A valine in a surface loop, flanked by a proline, offered a small hydrophobic foothold in an otherwise highly charged site on bacterial GTP pyrophosphokinase. A 94-residue minibinder was mutated against this target, each round starting from the best design so far. All structures and binding effects were computed from modeled interfaces, not measured.

Target sequence: MSTLTEQARSIATRAHRGQTDQSGADYIDHPRRVADRARHYAPAGHEDAAEVVGWLHDVVEDTTVTLDDLREGFPEEIVTGVDAMTRRPVEDGDVYYRRVAAHPLARAVKQADLDDDTDPARTALLDEETRARLARKYAHAREVLAAG

Starting binder: GSDNDVEISPNGMKYVDFDKMSAEELHKMLEQMKKDLEEVDPEDAKEVHAKVERMLRMVESGDEADVKKVQELMRDLVKELLELRRKDKRRRLA

A model of the two together, with the target as the first chain:
Amino acid sequence: MSTLTEQARSIATRAHRGQTDQSGADYIDHPRRVADRARHYAPAGHEDAAEVVGWLHDVVEDTTVTLDDLREGFPEEIVTGVDAMTRRPVEDGDVYYRRVAAHPLARAVKQADLDDDTDPARTALLDEETRARLARKYAHAREVLAAG
Amino acid sequence: GSDNDVEISPNGMKYVDFDKMSAEELHKMLEQMKKDLEEVDPEDAKEVHAKVERMLRMVESGDEADVKKVQELMRDLVKELLELRRKDKRRRLA
């Protein structure tokens, strides 16, 4: 594990402390799985950087951590990747996914994120209406990412 | 404050000055909020959806006082949307 990866893990763990998913599991488990999977989607030679962005991908969106906080400890490539992954308030979904697709690290991380969100072991626990709604959302997201 | 409207967001996004938004910009934002609410559990979204619909009618009325009132209410409405999205995200991750 790289020094930047250790730093990202520490920040994400602290920032997501006290957050849980629907099953009561610690929310940090999601960034952990995404960080690991993101290495598989990363451009050659950028696996560690994709892992770092994977750990951090929700900290700006879901916690009080800011992009400026991240700039203090991470290279701009990492910060812009997290920025790309951070959905703006009231933002068209296609605009969001096109921004993600344009950033190689964010694109890799979003593919890992979608894989984690669509894992049958977890989606099987959702009611049918919620599952159908999310399936439509995720299918569209994958189309936009593939086109970009 | 005496300066730009500032929205403090957990995601650290740049702040938005709603007081300077035109009726057209407000309408576009409210329509997008309607779309964003489709991603959230309908029962959780019910009250916010009703607020968005009321504000759309106010903006569409063309009344300058209504537009100004929508400008004043937008910050709280955006905060409500963000909270709904966070709740829904946690609901999905099992």

Initially, the binder's first helix covered target V90, while the end of its third helix and its tail met target Q22, Y27 and several acidic residues.

## Round 1

In E38->M + R86->E, binder E38 had only grazed target R133, and R86 had grazed target E61 and D62. The variant was predicted to bind far less strongly than the starting design. No reliable pose emerged. A glutamate beside two target carboxylates may have been repelled, although neither mutation was tested alone.

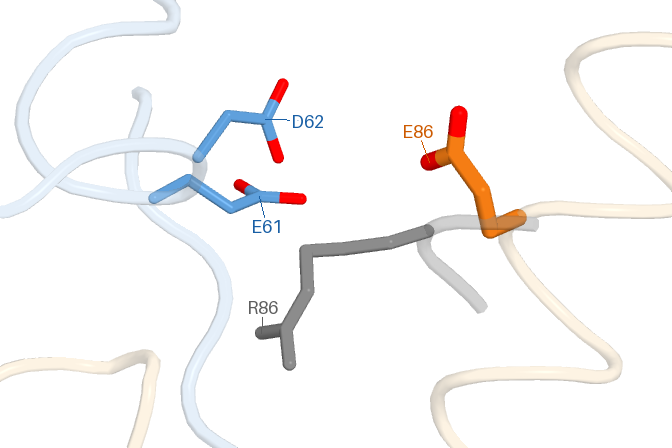
R86->E near target E61 and D62, with the old side chain gray, the new one orange and target residues blue. Dashes in these pictures mark polar contacts in a single prediction; the text follows the consensus of the predictions, so the two can differ.

## Round 2

K89->M + R92->A removed two positive charges. Binder K89 had formed salt bridges with target D58, E61 and D62; R92 had paired with target D117 and hydrogen-bonded to Y138. When the pair was modeled, the complex was greatly destabilized, and the binder could not be placed with confidence. Leaving the acidic cluster without its lysine was a plausible cause.

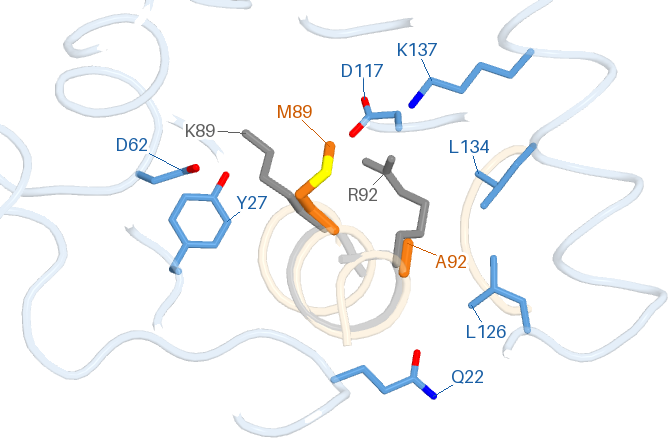
K89->M + R92->A laid onto the earlier pose, near target Y27, D62, D117 and K137.

## Round 3

N11->K + A94->S changed an asparagine resting against target E61 and a terminal alanine skimming target D21. Together they produced no appreciable change in predicted binding and were not kept. Binder K11 met target T66 and S94 settled against target D21, apparently exchanging peripheral contacts of similar value.

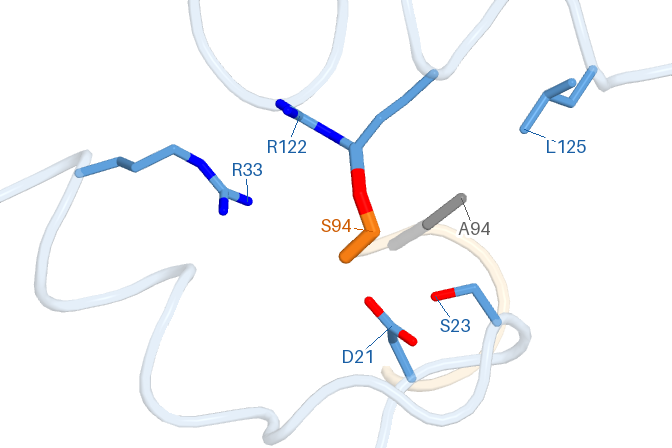
A94->S near target D21, S23 and R122.

## Round 4

K89->Y + R91->N replaced the lysine at the target's acidic cluster and an arginine lying against target Q22. Relative to the starting design, they made a far poorer predicted binder, with no dependable pose. Tyrosine, like methionine, cannot form salt bridges, so suspicion again fell on losing binder K89, though that loss was never isolated.

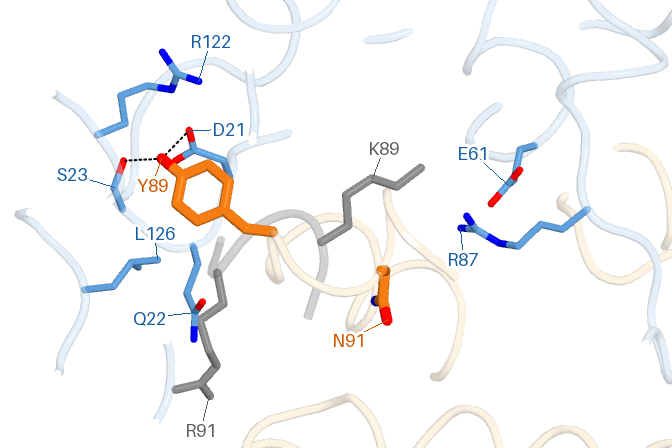
K89->Y + R91->N near target Q22, E61 and R87.

## Round 5

In I8->A + R92->G, binder I8 had made no lasting contact, while R92 had engaged target D117, L134 and Y138 but lain close to the positive K137. The variant was predicted to bind more strongly and became the best design so far.

Binder A8 still lacked a partner and G92 touched only lightly, but D88 gained a salt bridge with target K137, and binder R90 a hydrogen bond to target Q19. Removing the arginine may have relieved repulsion and let its neighbors settle, although A8 could also have contributed.

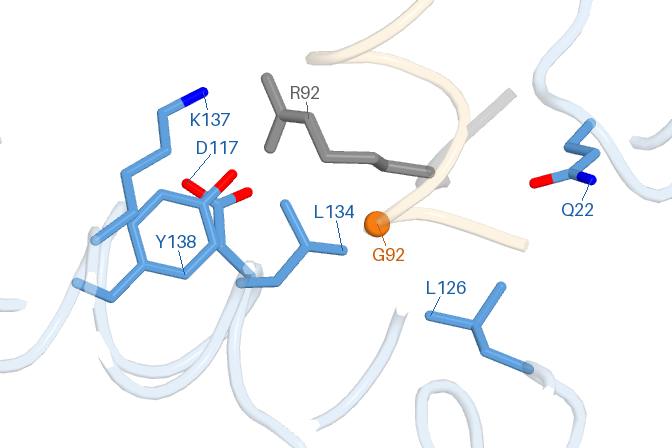
R92->G near target D117, L134, K137 and Y138.

## Round 6

R86->Y + R91->Q + G92->K came next. Binder R86 had bonded to target D62 and the backbone of E61, R91 had leaned on target Q22 and T130, and G92 had brushed target D117. The modeled complex was severely destabilized and had no trustworthy pose. Restoring a positive charge near target K137 may have hurt, as may losing the salt bridge to target D62.

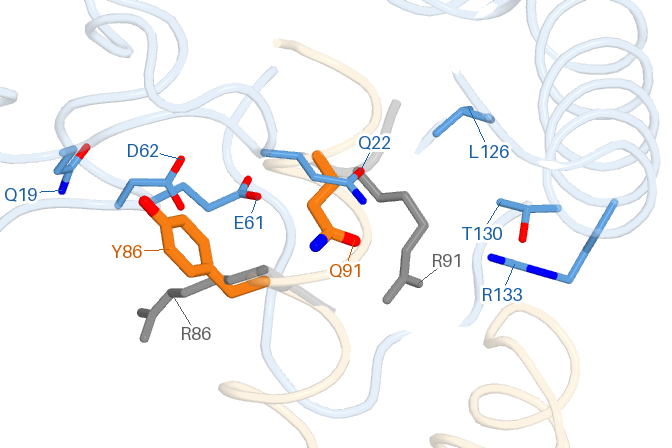
R86->Y + R91->Q laid onto the earlier pose, near target Q22, E61, D62 and T130.

## Round 7

N11->Q + M33->L altered residues touching target P89 and V90, respectively. Introduced into the best design so far, they left predicted binding about the same and were dropped. Both new side chains kept those contacts, as was reasonable for conservative replacements.

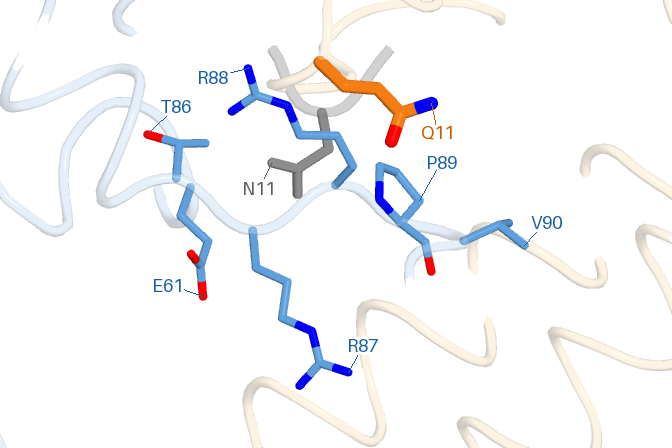
N11->Q near target E61, P89 and V90.

## Round 8

In E39->Y + L93->Q, binder E39 had formed a salt bridge with target R87, and L93 had nestled against target Y27, H30 and D117. The mutations made a poorer predicted binder. Binder Y39 lay against target K137, and Q93 hydrogen-bonded to target H30 and D117. These contacts probably failed to repay the lost ion pair and the cost of stripping water from an amide.

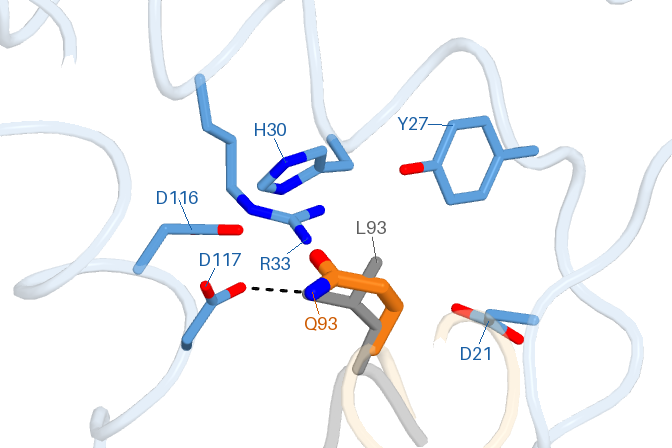
L93->Q near target Y27, H30 and D117.

## Round 9

Q32->K + R90->T replaced a glutamine touching target V90 and D92 and an arginine engaging target Q19 and Y27. The variant was computed to bind less strongly than the best design so far. The pose shifted, bringing binder T90 to target D117 and Y138, while binder K89 lost its salt bridges to target D58 and D62, and binder E39 its bridge to target R87. Those losses likely outweighed the new contacts.

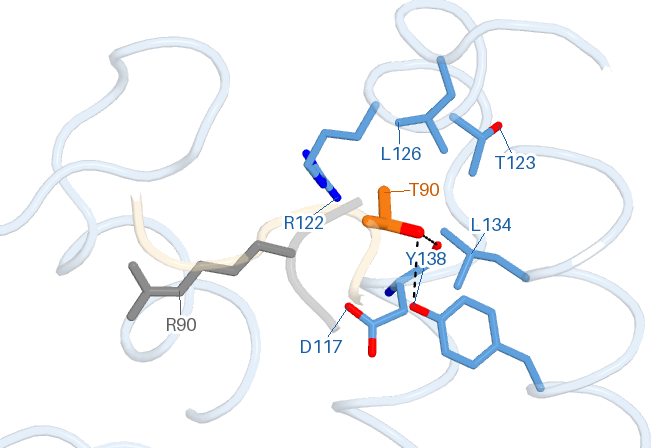
R90->T near target D117, R122 and Y138, with the old binder laid onto the new pose.

## Round 10

In Q32->M + D88->L + A94->R, binder Q32 had touched target V90 and D92, D88 had paired with target R133 and K137, and A94 had rested on target Q22. When these were modeled, the complex was destabilized. In a shifted pose, binder M32 still covered target V90, but L88 found no steady partner and R94 made only glancing contact. Losing the aspartate's salt bridges was a likely contributor.

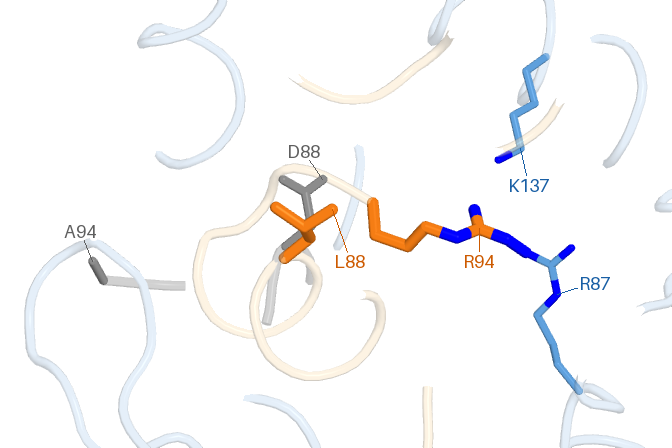
D88->L + A94->R near target R87 and K137, with the old binder laid onto the new pose.

## Round 11

K35->I + L93->W replaced a lysine paired with target D92 and the leucine beside target Y27 and H30. They produced essentially no net change in predicted binding and were not retained. Binder I35 lost contact, while W93 lay against a different patch including target D21, R33 and R122. The broad indole surface may have offset the lost interactions.

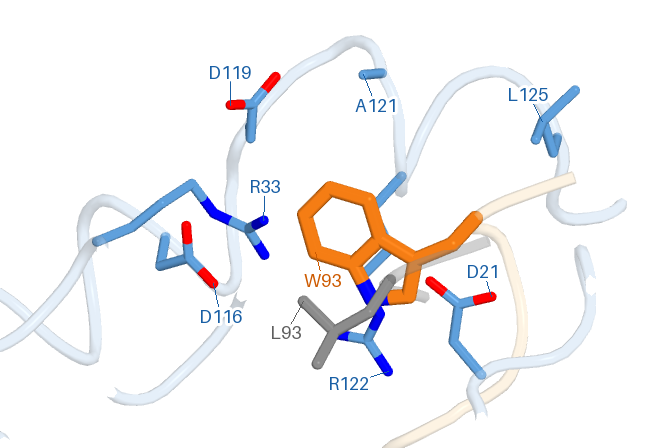
L93->W near target D21, R33 and R122, with the old binder laid onto the new pose.

## Round 12

E7->R + V16->I changed two loop residues, neither in steady contact with the target. Relative to the best design so far, they made a better predicted binder and were carried forward. Binder R7 still had no regular partner, and I16 only brushed target P89. The contacts did not explain the gain.

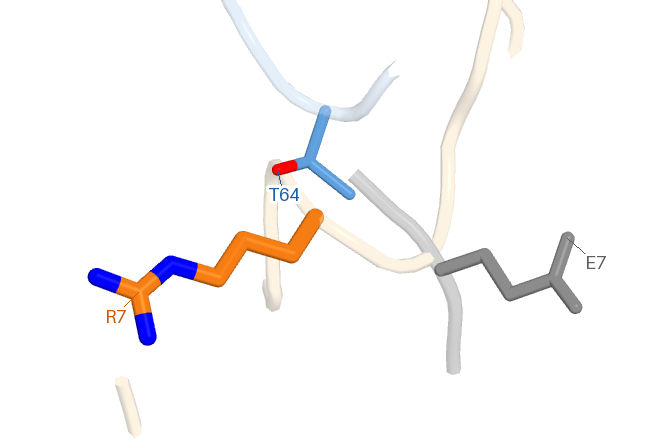
E7->R and target T64, with the old binder laid onto the new pose.

## Round 13

In N4->Q + D36->N + R91->L, binder N4 had lacked a steady contact and D36 had paired with target R87. Binder R91 had touched target Q22, L126 and T130, close to the like-charged R133. The variant was predicted to bind far more strongly and became the best design so far.

Binder Q4 remained unengaged. Binder N36 pressed against target V90 and hydrogen-bonded to the backbone there and at E91, binder L81 also reached that valine, and binder L91 met target Q22 and L134. An amide can donate hydrogen bonds that a carboxylate cannot, and leucine offers nonpolar contact without repulsion. Either or both could have driven the gain.

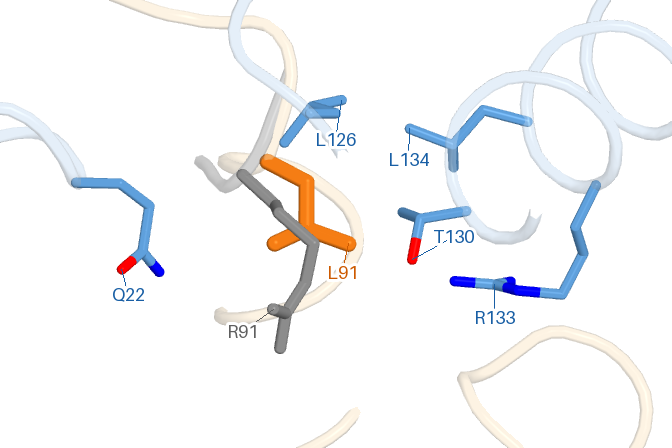
R91->L near target Q22, R133 and L134.

## Round 14

In N11->H + D88->M + A94->Q, binder N11 had grazed target V60, D88 had bridged target R133 and K137, and A94 had touched target R122. Modeling showed a greatly destabilized complex. The pose moved: binder H11 gained contacts, but M88 held none steadily, and N36 and L81 no longer pressed on target V90. As in round 10, the missing aspartate was suspect, although binder A94 changed both times too.

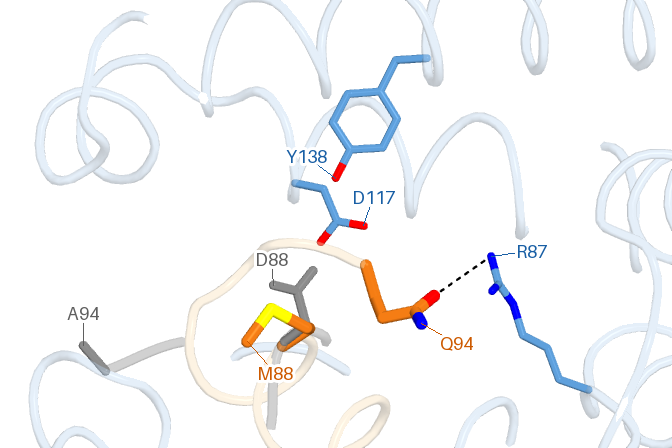
D88->M + A94->Q near target R87, D117 and Y138, with the old binder laid onto the new pose.

## Round 15

In R86->I + R90->M, binder R86 had merely skimmed target D62, whereas R90 had paired with it, hydrogen-bonded to target Q19 and lain against Y27. The mutations produced a large loss in predicted binding. Binder M90 kept only the tyrosine contact, and L93 slipped from target Y27, H30 and D116. Methionine seemingly mimicked arginine's nonpolar stem but could not replace its charged tip.

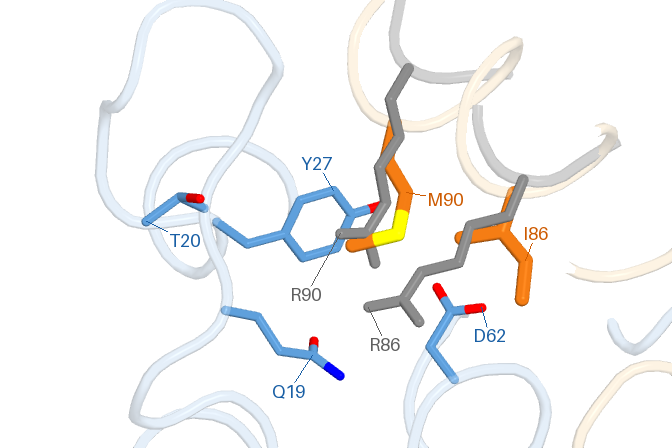
R86->I + R90->M near target Q19, Y27 and D62.

## What the predictions favored

The best design overall came from round 13 and carried N4->Q + E7->R + I8->A + V16->I + D36->N + R91->L + R92->G. It had a confidently modeled interface and was predicted to bind far better than the starting design.

Final binder: GSDQDVRASPNGMKYIDFDKMSAEELHKMLEQMKKNLEEVDPEDAKEVHAKVERMLRMVESGDEADVKKVQELMRDLVKELLELRRKDKRLGLA

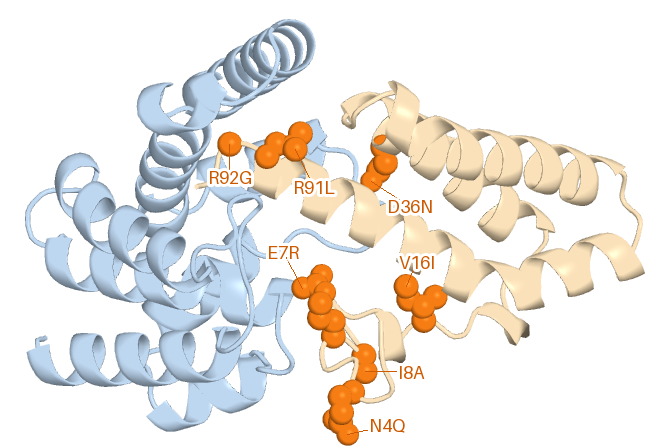
The final complex, with the target pale blue, the binder pale orange and side chains differing from the start as orange spheres.

The predictions favored nonpolar cover for target P89 and V90, supplied by binder M13, I16, M29, M33, V78 and L81, with an amide at binder position 36 bonding to that loop's backbone. They also favored complementary charges: binder K89 at target D58, E61 and D62; binder R90 at target D62; binder D88 at target R133 and K137; and binder E39 at target R87. Near the binder's end, the preferred combination was leucine at 91, glycine at 92 and a large hydrophobic residue at 93.

The changes to avoid were neutralizing binder positions 39, 88, 89 or 90, placing an acid at 86, and putting positive side chains at 91 and 92, near target R133 and K137. Because every round combined mutations, each of these preferences remained an inference.